Client: What is the target, and where does the binder sit on it?

Consultant: It is ribosomal protein L22 like 1, from Boreoeutheria. The binder, an antibody Fv, covers an acidic helical stretch, a neighbouring strand and nearby loops. All structures and outcomes here are model-based predictions, and none has been tested experimentally.

Client: The target sequence is: MAPQKDKKPKKSTWKFNLDFTHPIEDGIFDSGNFEQFLREKVKVNGKTGNLGNVVHIECFKNKITVVSEKQFSKRYLKYLTKKYLKKNNLRDWLRVVASDKETYELRYFQISQDEDGSESED

The starting binder is: VH: QVQLVQSGAEVKKPGSSVKVSCKASGGTILIPSLSWVRQAPGQGLEWMGWIAPIQGKTNYAQKFQGRVIITADESSNTAYMELNSLKSEDTAVYYCAKKTYYYDRYSGKEISREGAIWGQGTMVTVSS VL: DIVLTQTPLSLPVSLGDQASISCRSSQSLLDSNGVNKLHWYLQKPGQSPKLLIYKASNRVSGVPDRFSGSGSGTDFTLKISRVEAEDLGVYFCSQNLEAPTYTFGAGTKLELK

Structure prediction before any mutation:
């Protein structure tokens, strides 16, 4: 039996979500293909394919959650998402928009309206 | 604001085919996806299938699999539903429908409203 | 596979009555985000359906506040607090939990006694 390894507590865990509810429901986004793309493209220590137990990707029907034990920026997730959208000819239709501090949403370009929602003041 | 205008009424014989058009104005037919729904006289609504034109992807209700073909043409901004091997029970009004979306600033999220835009309907009568 | 059962199928009323229409689903319509994928439509004679309530309880802009939707999971209700003549027609519930697939209830005809 290998010796039990004492892990130095890491203060920071980075957790970010990608919500693609509308594109999934409309059949223009394939969450399985996107999950595989992330697993292949996320770099850990400068290398792809090196997720190990450092980066965890969980895909639920309408959302992907990325949890990292090493520094992982929200902007890096946006970058990878944009790269995926371009590869799949979706950049003209979908944009990656922050919906809160930990979440990006895939929002339709050119067709979203404010007309029936409540007005909000930020 | 997208509006959907459908082709006119048709009378068909059993065994023939019909192709109903649905033209968008004030927006593109390409996005979001578009559904076809029918209603036999005095009956309820029945989803037939839909198309995601950007990806060329379709999904058909099992009842219509093999008989329905849904397409879209970007240049004419028009979707089509073709139903083959017509039977008398296919007599119905055929509708195209799309979602709308709005941004809710309180939640910070894009919100969908299902079936908010409908074409006016196309009556297809199948009779001997 | 998701079946929606509406009751009653016919609802005779007098103008000014309260009306209540039920839609029961064969399985929960809550999605992974906790959203009820249940919607209500009104179809008047000779017209296409019109969306009234989406996601169980949200009124579409321009729909009078005498309409209210409630319920969650498998049991949903549409209420009209005071029926007006323009409210007469057939009401449908629909679900799209397993988008892109939709199913509809059989409809409830709201009509004058």
């Amino acid at each position: 039996m290998a010796p039990q390894k004492d892990k130095k507590p890491k203060k920071s865990t980075w957790k970010f979500n990608l919500d693609f509810t509308h594109p999934i429901e409309d059949g223009i986004f394939d969450s399985g293909n996107f999950e595989q793309f992330l697993r292949e493209k996320v770099k850990v220590n400068g290398k792809t394919g090196n997720l190990g137990n450092v980066v965890h990707i969980e895909c639920f029907k309408n959302k992907i959650t990325v949890v990292s034990e090493k520094q992982f920026s929200k902007r890096y997730l946006k970058y990878l998402t944009k790269k995926y959208l371009k590869k799949n000819n979706l950049r003209d239709w979908l944009r990656v928009v922050a919906s809160d501090k930990e979440t990006y949403e895939l929002r339709y370009f050119q067709i979203s309206q404010d007309e029936d929602g409540s007005e909000s003041e930020d | 604001q997208v509006q959907l205008v459908q082709s006119g009424a048709e009378v068909k014989k059993p065994g023939s085919s019909v192709k109903v058009s649905c033209k968008a104005s004030g927006g593109t037919i390409l996005i979001p996806s578009l559904s076809w729904v029918r209603q036999a006289p005095g009956q309820g609504l029945e989803w037939m299938g839909w198309i995601a034109p950007i990806q060329g992807k379709t999904n058909y209700a099992q009842k219509f699999q093999g008989r329905v073909i849904i397409t879209a043409d970007e240049s004419s901004n028009t979707a089509y539903m073709e139903l083959n091997s017509l039977k008398s029970e296919d007599t119905a009004v055929y509708y195209c429908a799309k979602k709308t979306y709005y941004y809710d600033r309180y939640s910070g999220k894009e919100i969908s409203r299902e079936g908010a835009i409908w074409g006016q309907g196309t009556m297809v009568t199948v009779s001997s | 596979d998701i079946v929606l059962t509406q009751t009653p199928l016919s609802l005779p009323v007098s103008l000014g009555d309260q009306a209540s229409i039920s839609c029961r689903s064969s399985q929960s319509l809550l999605d992974s985000n906790g959203v009820n994928k249940l919607h209500w439509y009104l179809q008047k004679p000779g017209q296409s359906p019109k969306l009234l309530i989406y996601k169980a309880s949200n009124r579409v802009s321009g729909v009078p506040d005498r309409f209210s939707g409630s319920g969650s999971g498998t049991d949903f209700t549409l209420k009209i607090s005071r029926v007006e003549a323009e409210d007469l027609g057939v009401y449908f519930c629909s679900q799209n939990l397993e988008a892109p697939t939709y199913t509809f209830g059989a409809g409830t005809k709201l009509e004058l006694k």

How are residues named?

Consultant: Numbering is sequential along each chain, with no antibody scheme. Binder residues are marked heavy or light, and all others are the target's. The site includes acidic E25 and D26, aromatic H22, W93 and Y108, and a tail carrying D114, E115 and D116.

Client: The first candidate combines heavy P32L and heavy Y101R. The proline rests on I111. The tyrosine lies against H22, Y108 and I111, hydrogen-bonds to D26 and pairs backbones with Q113. Is this a better binder than the start?

Consultant: No, it is predicted to be far poorer, and no reliable binding arrangement emerges. Losing either the proline's stiffness or the tyrosine's ring could be responsible.

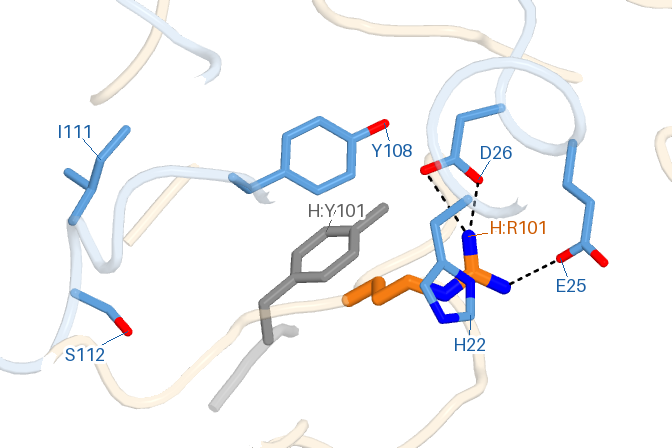
Heavy Y101R near H22, D26 and Y108, with the old side chain gray, the new one orange and target residues blue. Each close-up shows one of several predicted models, with close polar atoms joined by dashes; the text follows the consensus of the predictions, so the two can differ.

Client: Next come heavy I31V, A52N, R105N and G108N. The isoleucine contacts W93, Y108 and I111, and the arginine forms a salt bridge with D114. The alanine grazes D26 and G27, and the glycine grazes E105 and R107. Do these damage binding?

Consultant: They don't; predicted binding is stable, and the start remains the current lead. Heavy V31 keeps W93 and Y108, heavy N52 meets I28, and heavy N108 hydrogen-bonds to S99 and R107. The salt bridge and the backbone bonds to Q113 disappear, so gains and losses may cancel.

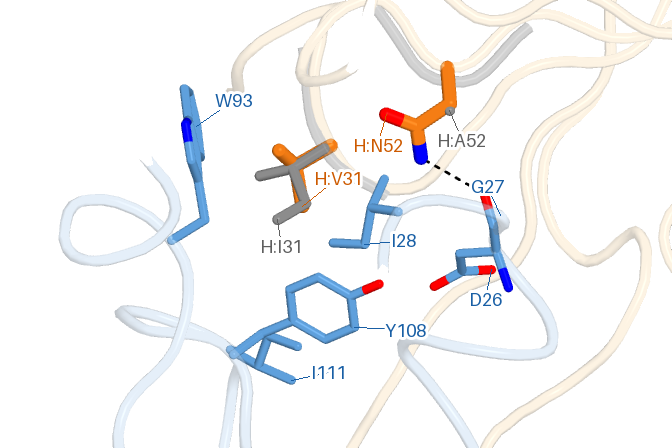
Heavy I31V and A52N with D26, I28, W93 and Y108.

Client: Heavy Y101F removes the hydroxyl from the tyrosine that bonds to D26. Does it compromise binding?

Consultant: Yes, predicted binding is compromised, and the complex becomes uncertain. Since the ring remains, the hydroxyl's bond to the carboxylate probably matters.

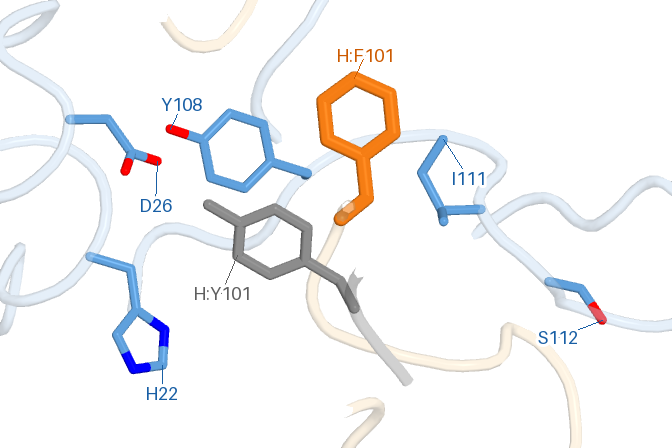
Heavy Y101F beside H22, D26 and Y108.

Client: Heavy I31 contacts W93, Y108 and I111, and heavy I54 also leans on W93. True or false: heavy I31K with I54K makes a weaker binder.

Consultant: True, it is predicted to be far weaker, with no dependable placement. Two charges probably suit this hydrophobic patch poorly, though neither replacement is tested alone.

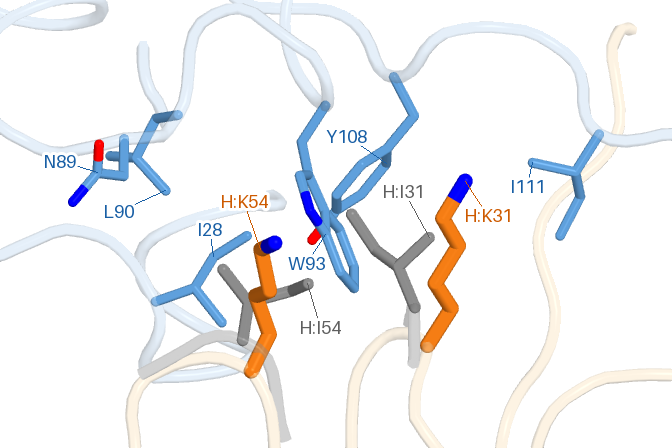
Heavy I31K and I54K around I28, W93 and Y108.

Client: Heavy P32I replaces only the proline resting on I111. How does predicted affinity change?

Consultant: It falls, and the binder's position is no longer well defined. Isoleucine is also hydrophobic, so proline's compact shape or its restraint on the loop may be what counts.

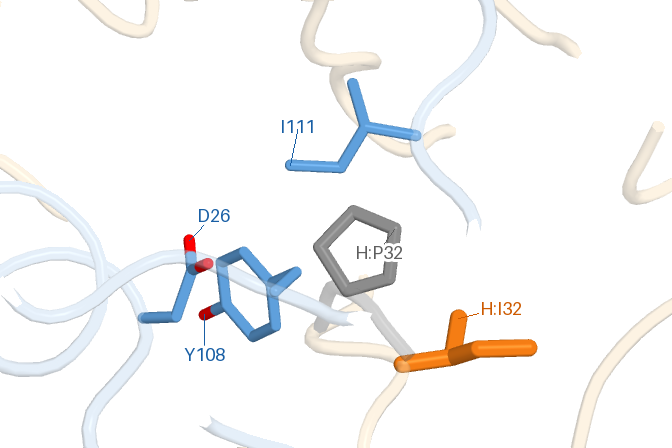
Heavy P32I near D26, Y108 and I111.

Client: Heavy Y106 only brushes S118, while heavy R113 forms salt bridges with E115 and D116. Is binding lost with heavy Y106S and R113G?

Consultant: No, the prediction shows a gain, and this pair becomes the current lead. Neither new residue holds a lasting contact. The binder shifts, giving up contacts with I111 and Q113, while heavy P32 settles against D26 and Y108 and heavy Y101 packs against D26. The benefit may come from this reseating.

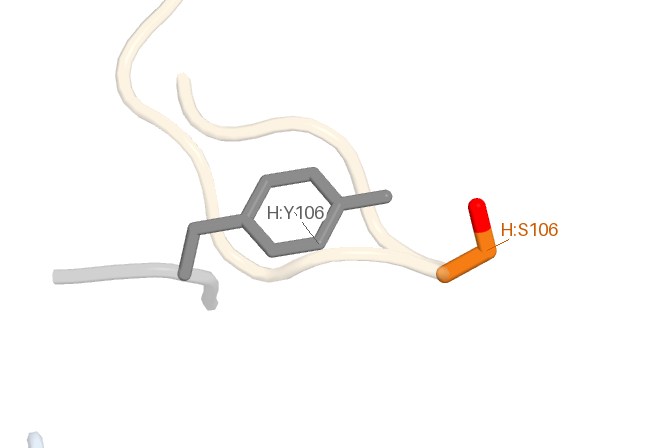
Heavy Y106S, with the old binder overlaid on the new pose and no target residue close enough to draw.

Client: Heavy Y101 now lies against H22, D26 and Y108, still hydrogen-bonded to D26. Is the heavy Y101L candidate a better binder than the current lead?

Consultant: No, it is predicted to be far poorer and finds no convincing fit. Leucine offers neither the flat ring nor the hydroxyl, and this spot seems to need both.

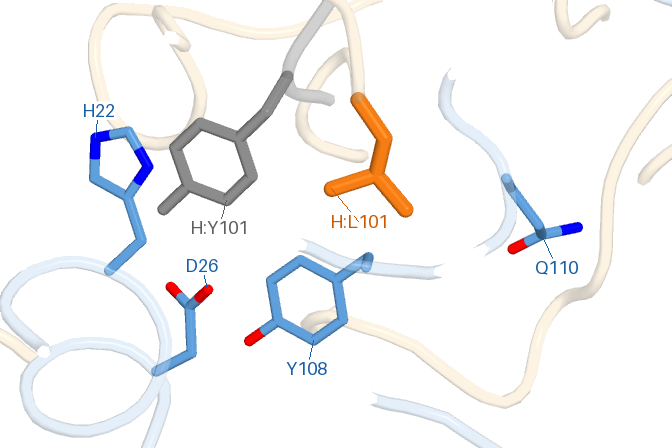
Heavy Y101L overlaid on the earlier design's pose, near H22, D26 and Y108.

Client: Heavy Q55 touches I28 and hydrogen-bonds to its backbone. Does heavy Q55K damage binding?

Consultant: It doesn't; predicted binding improves, and the lysine joins the current lead. It keeps the packing on I28 without the hydrogen bond. A positive charge may suit this acidic neighbourhood, but the contacts don't explain the gain.

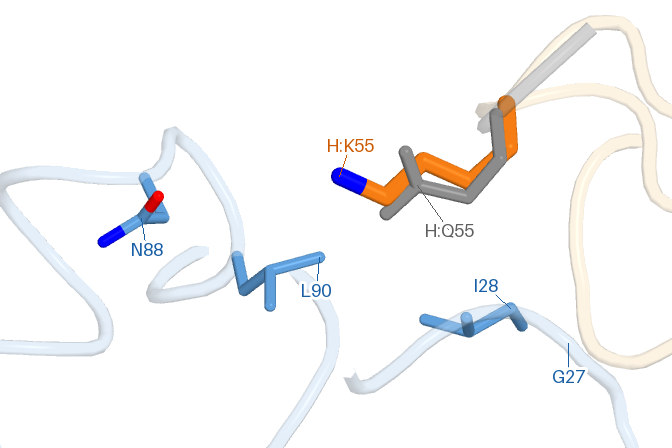
Heavy Q55K near G27, I28 and N88.

Client: Consider heavy P32H, I54Y and Y101H with light K37D. The proline contacts D26 and Y108, and the isoleucine I28 and W93. The tyrosine keeps its H22, D26 and Y108 contacts plus a backbone bond to Q110, and the lysine pairs with E25. Is binding compromised?

Consultant: Yes, severely in the prediction, which yields no trustworthy complex. An aspartate facing E25 would turn attraction into repulsion, but two positions that already look sensitive change too, so no single replacement can be blamed.

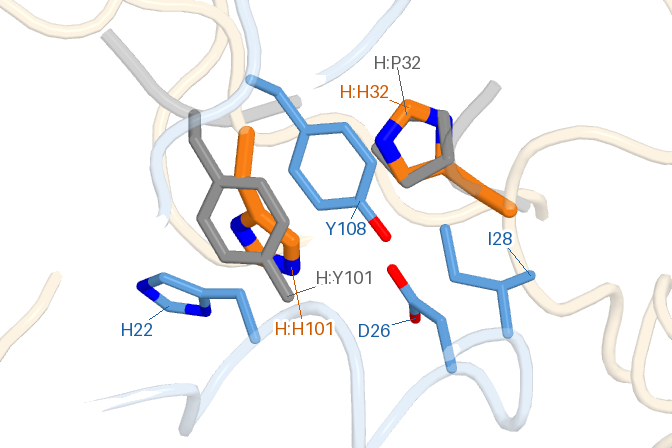
Heavy Y101H and P32H with H22, D26, I28 and Y108.

Client: Heavy I31 sits on W93 and Y108, and light P100 has no regular contact. True or false: heavy I31V with light P100F weakens binding.

Consultant: False; predicted binding barely shifts, and the current lead stands. Valine keeps both aromatic partners, so a slightly smaller hydrophobic side chain seems sufficient. Light F100 reaches G27 without evident benefit.

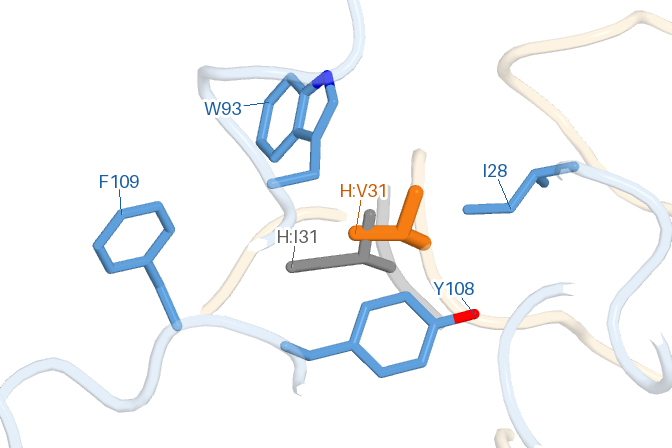
Heavy I31V near I28, W93 and Y108.

Client: Heavy G113R restores the arginine where glycine makes no steady contact. What happens to predicted affinity?

Consultant: It holds steady, so the current lead keeps glycine. The arginine finds no lasting partner, and its former salt bridges don't return. Contacts elsewhere trade places, with heavy K55 bonding to the N88 backbone and heavy P32 leaving Y108. Removing this arginine therefore seems an insufficient explanation for the earlier gain.

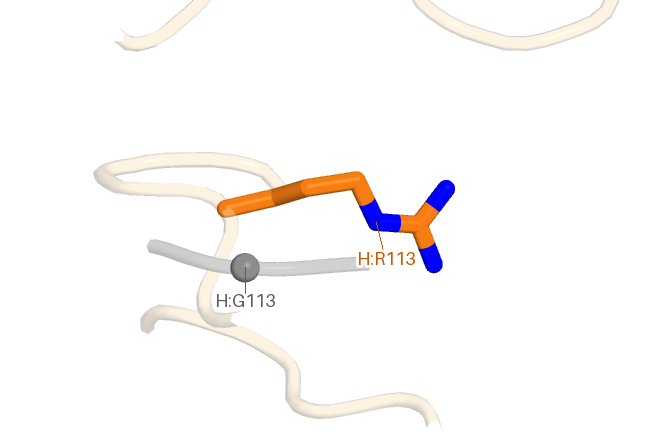
Heavy G113R, with no target residue close enough to draw.

Client: Heavy I31 contacts W93 and Y108, and heavy K55 rests on I28. Is binding lost with heavy I31V and K55N?

Consultant: No, it is predicted to be preserved, and the current lead is unchanged. Valine again holds both aromatics, while asparagine hydrogen-bonds to the G27 backbone. Heavy T28 also meets W93, and heavy S33 meets D26. A positive charge at heavy 55 appears dispensable in this combination.

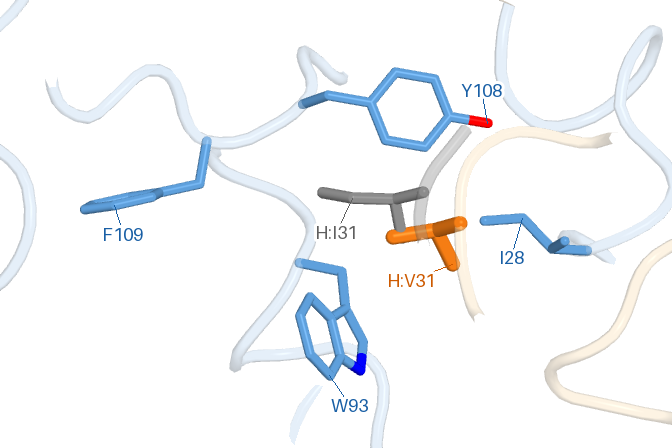
Heavy I31V against W93 and Y108, with I28 and F109 nearby.

Client: Heavy E110 hydrogen-bonds to H22. Does heavy E110Y give a better binder?

Consultant: No, a poorer one is predicted. The tyrosine makes no stable contact, and hydrogen bonds vanish between heavy Y103 and H22, heavy G108 and R107, and light N33 and T21. Heavy K99 gains a salt bridge with E25, apparently too little to compensate. The ring may not fit the loop as it stands.

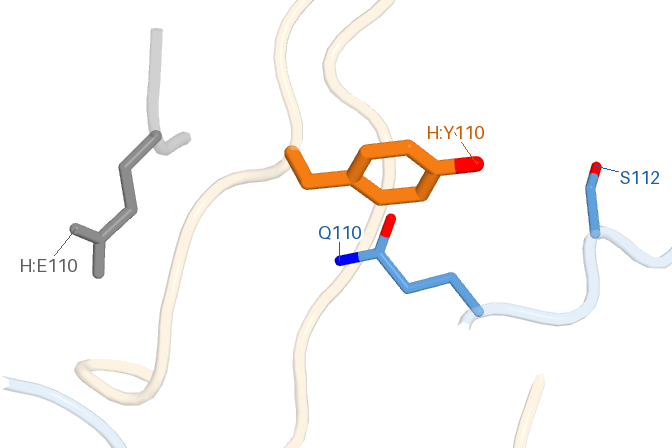
Heavy E110Y near Q110 and S112, with the old binder overlaid on the new pose.

Client: Now take heavy Y103T, E110Y and G113R with light A99P. The tyrosine and glutamate both hydrogen-bond to H22, and the tyrosine also lies on R107. The glycine has no steady partner, and the alanine skims E25. Does this set damage binding?

Consultant: It doesn't; predicted binding improves, and all four enter the current lead. The binder shifts, and heavy Y110 now packs against H22 and R107, bonding to H22 through its own backbone and also to the Y108 backbone. Heavy T103 only grazes the target, and heavy R113 stays unpartnered. Light P99 rests on E25, which gains a salt bridge from heavy K99.

Heavy E110Y alone is unfavourable, so context matters. Shrinking heavy 103 may free room for the new ring, although no candidate isolates that effect.

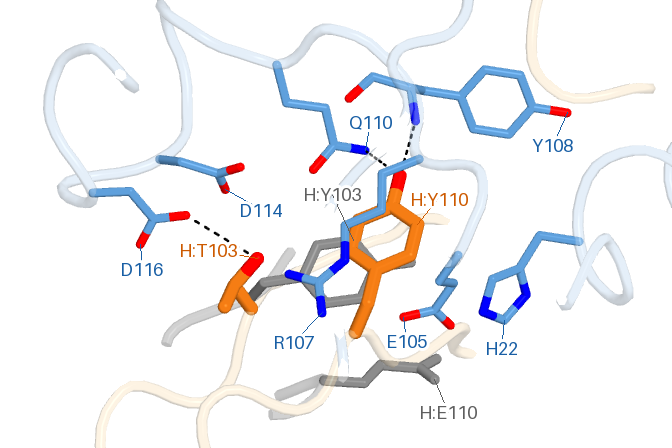
Heavy E110Y and Y103T around H22, R107 and Y108.

Client: What about heavy L30F, I31G, S33G and Y110M? The leucine touches W93, the isoleucine W93 and Y108, and the serine hydrogen-bonds to D26. The tyrosine engages H22, R107 and the Y108 backbone. Is binding compromised?

Consultant: Yes, predicted binding drops sharply. Heavy F30 keeps W93, and heavy M110 keeps H22 and R107 but loses the bond to Y108. The glycines hardly reach W93 and D26. Lost packing, lost hydrogen bonds and a looser loop could all contribute.

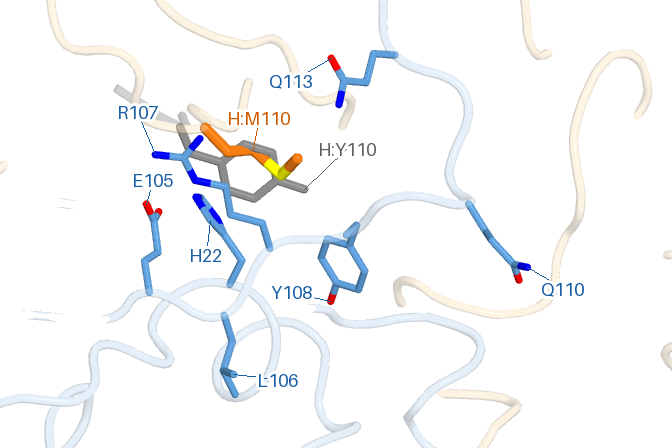
Heavy Y110M near H22, R107 and Y108.

Client: Heavy Y101 packs against H22 and Y108 and bonds to D26. True or false: heavy Y101M makes a weaker binder.

Consultant: True, it is predicted to be weaker. The binder moves, and methionine keeps Y108 and gains backbone bonds to D114, but loses H22 and D26. The heavy S33 bond to D26 and the heavy K99 bridge to E25 also go. Tyrosine probably anchors the binder at the acidic stretch.

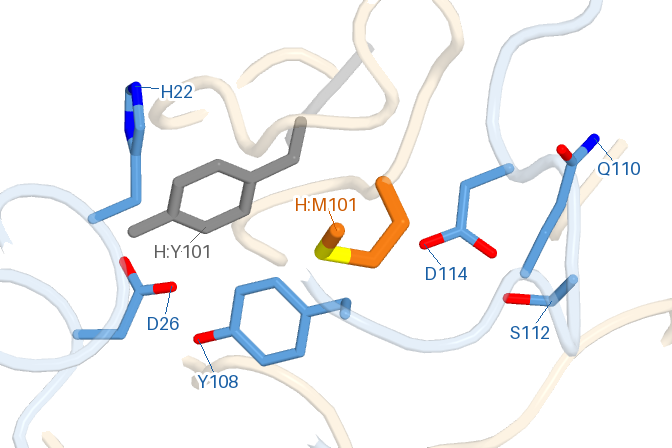
Heavy Y101M with H22, D26, Y108 and D114.

Client: Which design is best overall?

Consultant: The one carrying heavy Q55K, Y103T, Y106S and E110Y with light A99P, heavy 113 having returned to arginine. It is predicted to bind far better than the start, with moderate confidence in the interface.

Its sequence is: VH: QVQLVQSGAEVKKPGSSVKVSCKASGGTILIPSLSWVRQAPGQGLEWMGWIAPIKGKTNYAQKFQGRVIITADESSNTAYMELNSLKSEDTAVYYCAKKTYYTDRSSGKYISREGAIWGQGTMVTVSS VL: DIVLTQTPLSLPVSLGDQASISCRSSQSLLDSNGVNKLHWYLQKPGQSPKLLIYKASNRVSGVPDRFSGSGSGTDFTLKISRVEAEDLGVYFCSQNLEPPTYTFGAGTKLELK

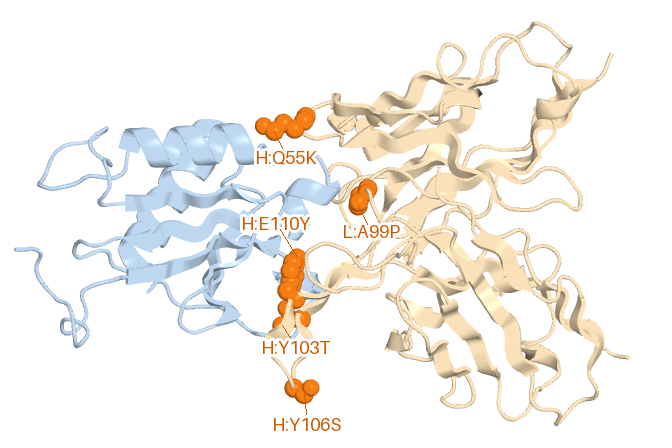
The final complex, with the target pale blue, the binder pale orange and side chains that differ from the start as orange spheres.

Client: What does this target want from a binder?

Consultant: The predictions favor hydrogen-bond donors and positive charge at the acidic stretch: heavy Y101 and S33 at D26, heavy K99 at E25 and D26, and light K37 at E25. Heavy Y101 stands out, as every candidate replacing it fares worse.

They favor hydrophobic side chains at heavy 30, 31 and 54 around W93, with valine tolerated at heavy 31, and proline at heavy 32. Heavy 55 suits lysine beside I28, or asparagine in the one combination tried. Tyrosine at heavy 110 suits H22 and R107, but is favored only in the set that includes the smaller heavy T103.

Salt bridges to the acidic tail appear expendable. The predictions argue against lysines on the W93 patch and, less certainly because other replacements accompany them, glycines at heavy 31 and 33 or an acid facing E25.